Researcher: A lysine on a helix of the target sits among several binder side chains, both charged and nonpolar. The target is CD209 antigen-like protein B from oysters, and the binder is a 67-residue minibinder with two helices.

Target: MSIAALFMMLVIAQTSQGFSWVRGNRVCPRGWNLYGRHCYLFSKEKVNLKDAISKCADAVGSGRLAEVGGYREEKWLELQIKLRGMHDGVWMGASDILKENKFLKLSNARKIKYTNWNKGEPNNASKKEHCVEWVGNGKWNDNSCGKKNFFVCEHV

Starting design: DIPLEKVTKRFLKQLAQLAQIVKDHIEKNGPDDPKFKEAAKNALIIIIKRFTIVLKLHAEEQAEKNQ

The predicted pose of the binder on its target:
């Protein structure tokens, strides 16, 4: 048994103000979409990365920018983004703002492992591109954190 | 535009929640639990790093406004 996993569950539960439903029969909040064991919200507005973090946290108690952990989740998210016409860049929960070229998950500051970078990315063209976005072909790009993008929130 | 005060209040709330978890664990299980201590340290580090990320994003936003 991992005490670290238990502790993270307790911290998430405390900050989310209680998640009461049994996982086998999970119901997402209104406007959120179920995939696997998580709920996702697709924004209708464009904001910079800092504001996207805060809007996800405000939407539900434990809300965060979506973090992609694998191929199946990636493909589902790509389909949802496409169906909703979110083609101008979409923020996700990863950044190298703390240390250049070390992309961390925003929720726990651990290195990302799964990636889907567009060819030639991340290029950090002006050394100011620290934030990760989906682009029109479903691949990832690093871009200025001040760019206004759609965003995807995730609720565990 | 999210004010820095809101980010700070969220950070302080997270610290208070962690302190309560630690207090409850010590009350139930005693103070000498090395695995719990390590987990609590890691949770604190995560909370601090998340706050630091948002502070740096805010600083980048301010620098961009001044261009």
């Amino acid at each position: 048994m991992s005490i670290a996993a238990l502790f993270m569950m307790l911290v998430i539960a405390q900050t989310s103000q209680g998640f009461s439903w049994v996982r086998g029969n999970r119901v997402c909040p209104r406007g959120w979409n179920l995939y696997g064991r998580h709920c996702y919200l697709f924004s209708k507005e464009k904001v910079n990365l800092k504001d996207a973090i805060s809007k996800c946290a405000d939407a539900v108690g434990s809300g965060r920018l979506a973090e992609v952990g694998g191929y199946r989740e990636e493909k589902w998210l790509e389909l949802q983004i496409k169906l909703r016409g979110m083609h101008d860049g979409v923020w996700m929960g990863a950044s190298d703002i703390l240390k250049e070229n070390k992309f961390l998950k925003l929720s726990n500051a651990r290195k990302i492992k799964y990636t889907n970078w567009n060819k030639g990315e991340p290029n950090n063209a002006s050394k100011k591109e620290h934030c990760v976005e989906w682009v029109g072909n479903g691949k990832w790009n690093d871009n200025s954190c001040g760019k206004k993008n759609f965003f995807v929130c995730e609720h565990v | 535009d999210i004010p820095l005060e809101k980010v700070t209040k969220r950070f302080l709330k997270q610290l208070a929640q962690l302190a309560q978890i630690v207090k409850d664990h010590i009350e139930k299980n005693g103070p000498d639990d090395p695995k719990f201590k390590e987990a609590a340290k890691n949770a604190l580090i995560i909370i601090i790093k998340r706050f630091t990320i948002v502070l740096k994003l805010h600083a980048e936003e301010q620098a961009e406004k001044n261009q």

Modeller: That lysine is the target's K50. The binder's second helix lies across it and the neighbouring loops, while the first reaches the target's D58. Every structure and binding effect here is computed, not measured.

Researcher: Take the binder with R to Y at position 50, T to L at 52, I to L at 53 and L to D at 57. Is that expected to enhance or reduce affinity?

Modeller: It is expected to reduce it greatly, with no reliable pose. In the starting design, R50 hydrogen-bonds to the backbone of target S107, T52 and I53 rest on the loop around target L98, and L57 meets target L49, K50 and C145. Burying an aspartate there could be costly, but no change is isolated.

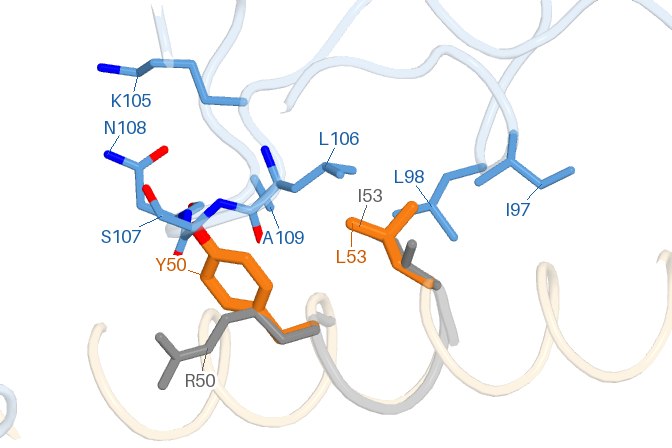
R to Y at 50 and I to L at 53, overlaid on the earlier pose near target I97, L98 and S107, with old side chains gray, new ones orange and target residues blue. The close-ups each come from a single predicted structure, whose polar contacts are dashed; the text counts only contacts that most of the models share.

Researcher: What do I to L at position 2, K to R at 6, A to E at 39 and E to D at 60 do to binding?

Modeller: They impair predicted binding and leave the pose uncertain. Binder I2 sits against target D51 and S54, K6 pairs with target D58, E60 touches target I97, and A39 only grazes the target. Three of these changes are conservative, so shape may matter, though the new charge could also be responsible.

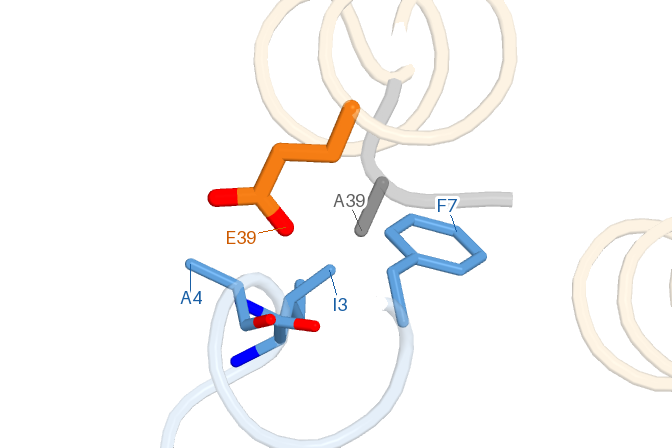
A to E at 39, with target I3, A4 and F7.

Researcher: With K to F at position 13, L to D at 57, E to V at 60 and E to D at 61, does the variant retain, exceed or fall short of the starting design's binding?

Modeller: It is predicted to fall far short, with no dependable placement. Binder K13 has no lasting contact to lose, but E61 bonds to target N48 and K50, which a shorter acid may not reach. Position 57 again trades nonpolar packing for charge.

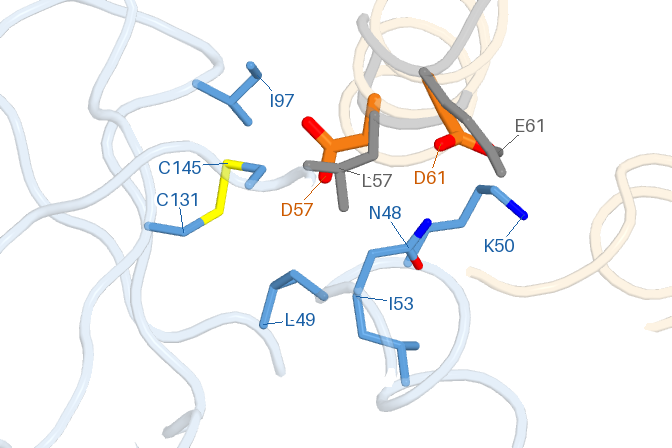
L to D at 57 and E to D at 61, overlaid on the earlier pose near target N48, L49, K50 and C145.

Researcher: Is a variant with K to R at position 6, R to V at 10, R to E at 50 and I to V at 53 predicted to bind more strongly?

Modeller: No, it appears to bind far more weakly, and its pose is unresolved. Valine cannot replace the salt bridge from binder R10 to target D58, nor can glutamate donate arginine's hydrogen bond to target S107. Either loss could contribute.

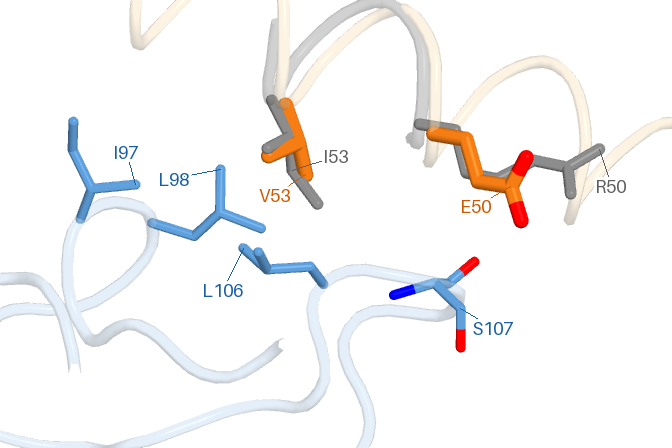
I to V at 53 and R to E at 50, with target I97, L98, L106 and S107.

Researcher: Is I to Y at position 46 expected to raise or lower affinity?

Modeller: It is expected to lower it. Binder I46 lies against target N108, and with tyrosine no convincing pose emerges. I infer that this loop leaves little room for a ring.

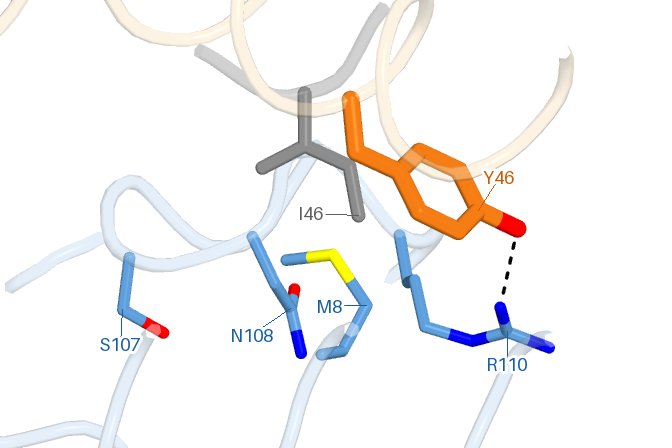
I to Y at 46, with target S107, N108 and R110.

Researcher: Explain the effect of I to F at position 46, I to L at 53, L to N at 57 and E to N at 64.

Modeller: They severely impair predicted binding, leaving no trustworthy pose. Another ring replaces the isoleucine facing target N108, and a polar amide replaces the leucine facing target L49 and C145. Both are plausible causes, whereas binder E64 only brushes the target.

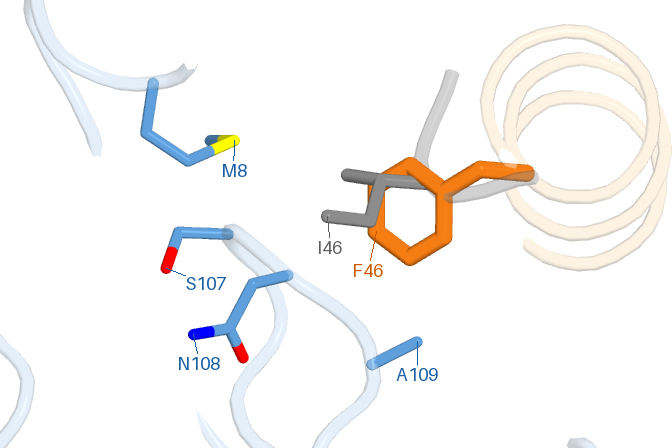
I to F at 46, overlaid on the earlier pose near target S107, N108 and A109.

Researcher: How does V to H at position 7 compare with the starting design?

Modeller: It exceeds it in predicted binding. The valine makes no consistent contact, while histidine reaches target K50, I53 and S54, and binder I2 gains contact with target K55. The larger, polar ring probably fills unused space along this partly polar helix. This variant becomes the current lead.

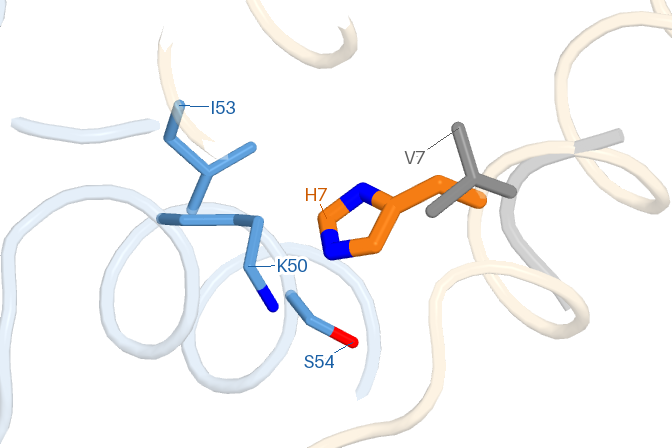
V to H at 7, with target K50, I53 and S54.

Researcher: Do D to Q at position 1, R to T at 50, L to Y at 57 and H to Q at 58 strengthen predicted binding?

Modeller: No, it appears much weaker than the current lead's, with no settled pose. Removing the binder's acid near target D51 ought to ease repulsion. However, threonine is probably too short to reach target S107, and the changes at 57 and 58 both alter the packing around target K50.

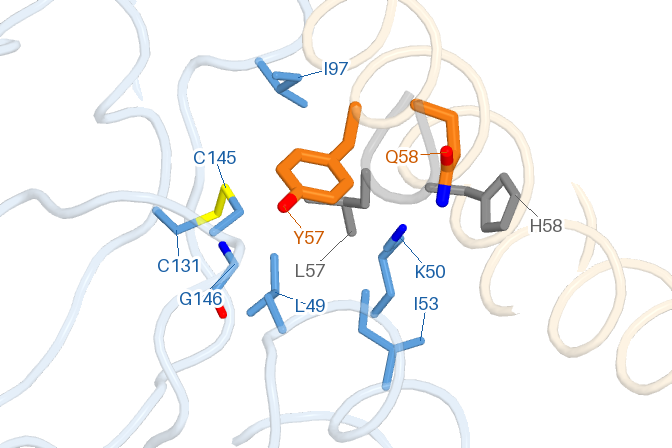
L to Y at 57 and H to Q at 58, with target L49, K50 and C145.

Researcher: Are D to E at position 1, K to R at 6, L to Y at 57 and E to P at 61 expected to help or hurt affinity?

Modeller: They are expected to hurt it badly, and the binder cannot be placed reliably. Proline removes the salt bridge from binder E61 to target K50 and tends to break helices. Tyrosine may also crowd the space by target L49 and C145.

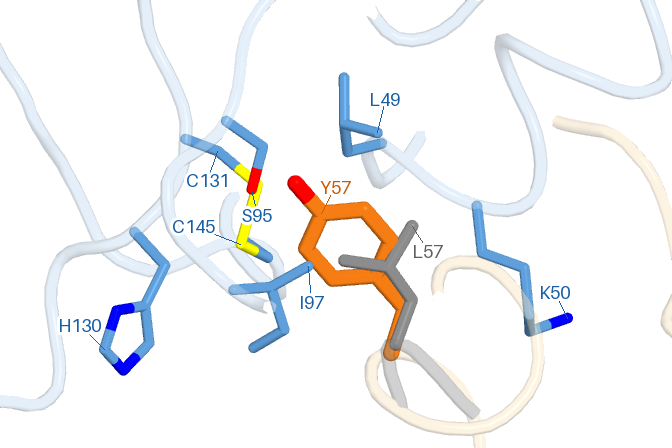
L to Y at 57, overlaid on the earlier pose near target L49, K50 and C145.

Researcher: What does K to I at position 49 do?

Modeller: It impairs predicted binding. The lysine rests on target A109, while isoleucine meets target L98 and L104, a reasonable nonpolar match. But the binder shifts: its I45 and I46 pick up target A109 and its H7 hydrogen-bonds to target D51, while I2 loses target S54 and K55, and H7 loses S54 too. In this setting, the losses seem to outweigh the gains.

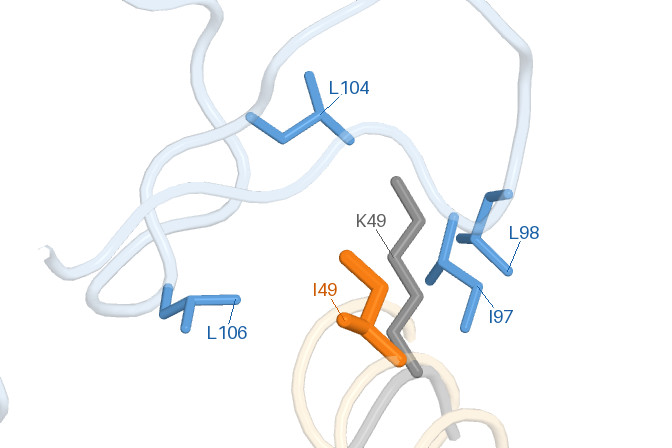
K to I at 49, with the old binder overlaid on the new pose near target L98 and L104.

Researcher: Does Q to K at position 17 retain, exceed or fall short of the current lead's binding?

Modeller: It is predicted to retain it. Neither side chain holds a contact. Binder R10 gains a hydrogen bond to the backbone of target S54, while binder E64 loses one to target S144. The change is not kept.

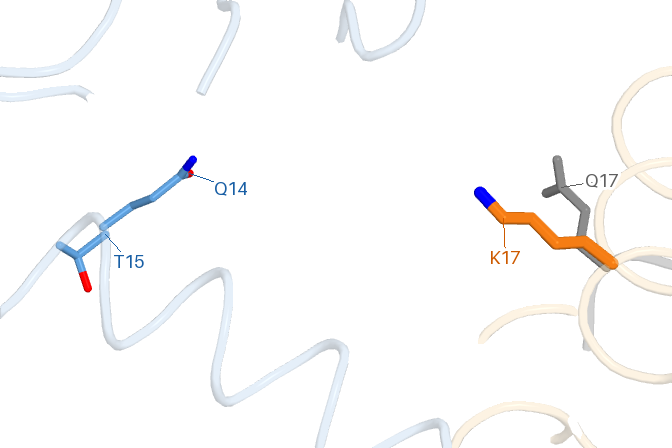
Q to K at 17, with target Q14 and T15.

Researcher: Is a variant with K to H at position 6, H to N at 7, L to W at 57 and H to V at 58 predicted to bind more tightly?

Modeller: No, it appears far weaker and finds no clear pose. It gives up the lysine paired with target D58 and both histidines against target K50, and puts a bulky ring by target C145. These effects cannot be separated.

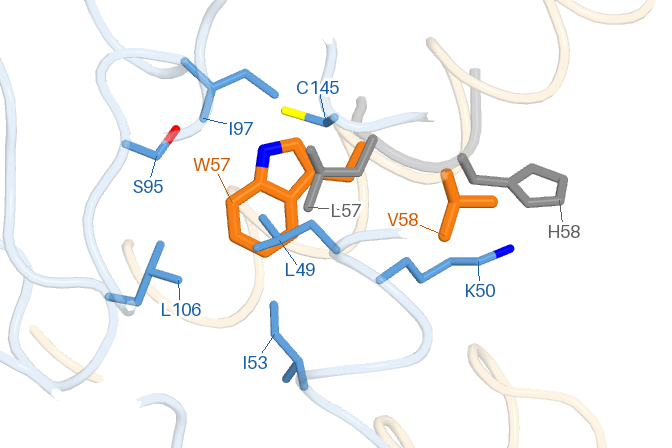
L to W at 57 and H to V at 58, with target L49, K50 and C145.

Researcher: Is R to N at position 10 expected to enhance or reduce affinity?

Modeller: It is expected to reduce it sharply. Arginine lies on target A57 and forms a salt bridge with target D58, while the short, neutral asparagine keeps neither. The binder moves, and a new contact between its I21 and target L6 does not compensate. This lone change suggests that arginine's reach and charge anchor the first helix.

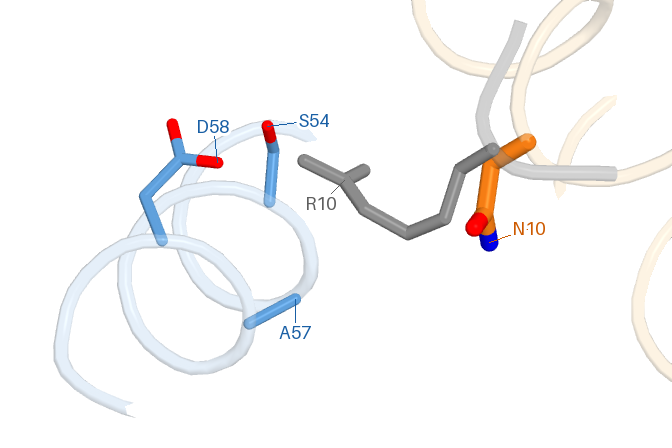
R to N at 10, with target S54, A57 and D58.

Researcher: Explain what Q to E at position 14, I to A at 46, K to I at 49 and L to I at 57 do.

Modeller: They greatly enhance predicted binding, and the variant becomes the current lead. In a shifted pose, binder A46 touches target A109 as well as N108, and I49 spans target L98, L104 and A109. Binder I57 keeps target K50 and C145, trading L49 for N48 and G146. Position 14 still makes no lasting contact.

Elsewhere, binder I45 reaches target A109, R50 meets target I53 and H7 hydrogen-bonds to target D51, though some contact with target S54 and A57 is lost. Since isoleucine at 49 is unfavorable alone, its partners evidently matter. Perhaps the smaller alanine lets the helix settle closer, but no single change can be credited.

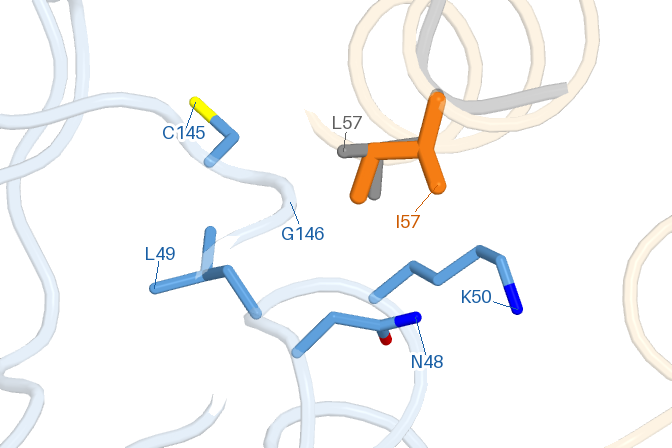
L to I at 57, with the old binder overlaid on the new pose near target N48, K50, C145 and G146.

Researcher: How does V to Y at position 54 measure up to the current lead?

Modeller: Its predicted binding falls short. Tyrosine lies on target K50 as valine does, but binder I2 loses its backbone hydrogen bond to target D51. The ring may be nudging the binder's N-terminus away.

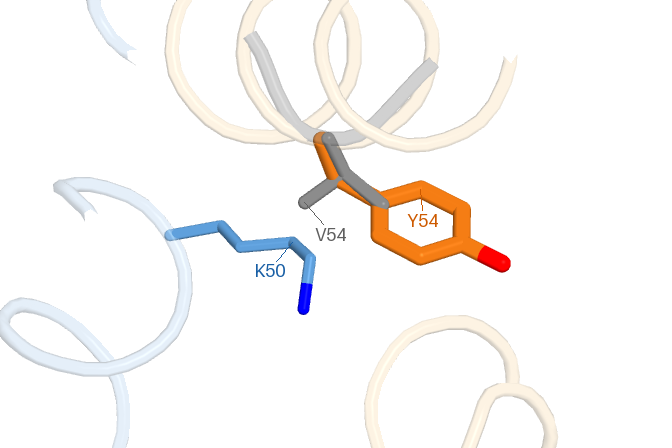
V to Y at 54, with target K50.

Researcher: Is L to R at position 15 predicted to strengthen binding?

Modeller: No, it appears comparable. Neither residue engages the target consistently, so the added charge seems to have no partner. The current lead stays.

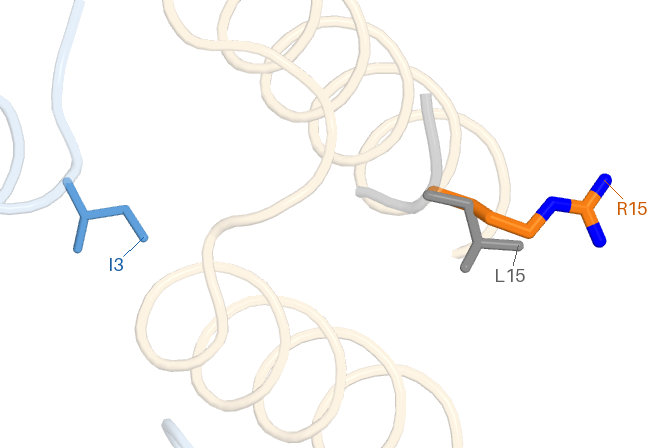
L to R at 15, with target I3.

Researcher: Is E to P at position 60 expected to raise or lower affinity?

Modeller: It is expected to lower it. The glutamate only skims target S144, and proline makes no stable contact, which explains little. More likely, proline distorts the helix just beyond binder K56 and I57.

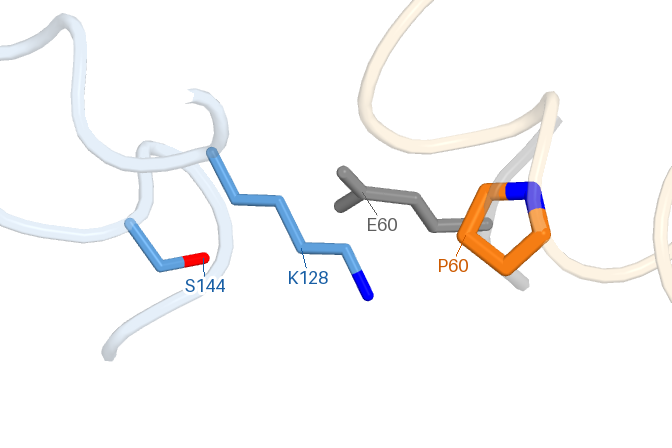
E to P at 60, with target K128 and S144.

Researcher: Which design is best overall?

Modeller: The one carrying V to H at position 7, Q to E at 14, I to A at 46, K to I at 49 and L to I at 57. Its predicted binding is far better than the starting design's, and its modelled interface is confident.

Final design: DIPLEKHTKRFLKELAQLAQIVKDHIEKNGPDDPKFKEAAKNALIAIIIRFTIVLKIHAEEQAEKNQ

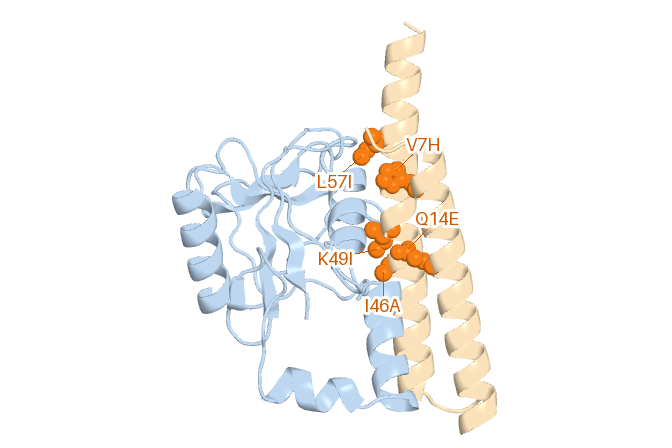
The whole final complex, with the target pale blue, the binder pale orange and side chains that differ from the start as orange spheres.

Researcher: So what does this target want from a binder?

Modeller: Along the target's helix, the predictions favor long, positive side chains facing D58, from binder K6 and especially R10. They favor histidine at binder position 7, against target K50 and D51, with binder I2 close enough for backbone hydrogen bonds to the same pair.

On the binder's second helix, they favor compact nonpolar side chains: A46, I49 and I57 as a set, facing target A109, L98 and C145 respectively, with I53 and V54 against target K50. Binder R50 supplies a hydrogen bond to the target's backbone, now at L106. Binder positions 15 and 17 tolerate the positive charges tried.

The predictions argue against shortening and neutralizing R10, tyrosine at 46 or 54, proline at 60, and isoleucine at 49 on its own. Polar or aromatic residues at 57 also look risky, although they appear only alongside other changes.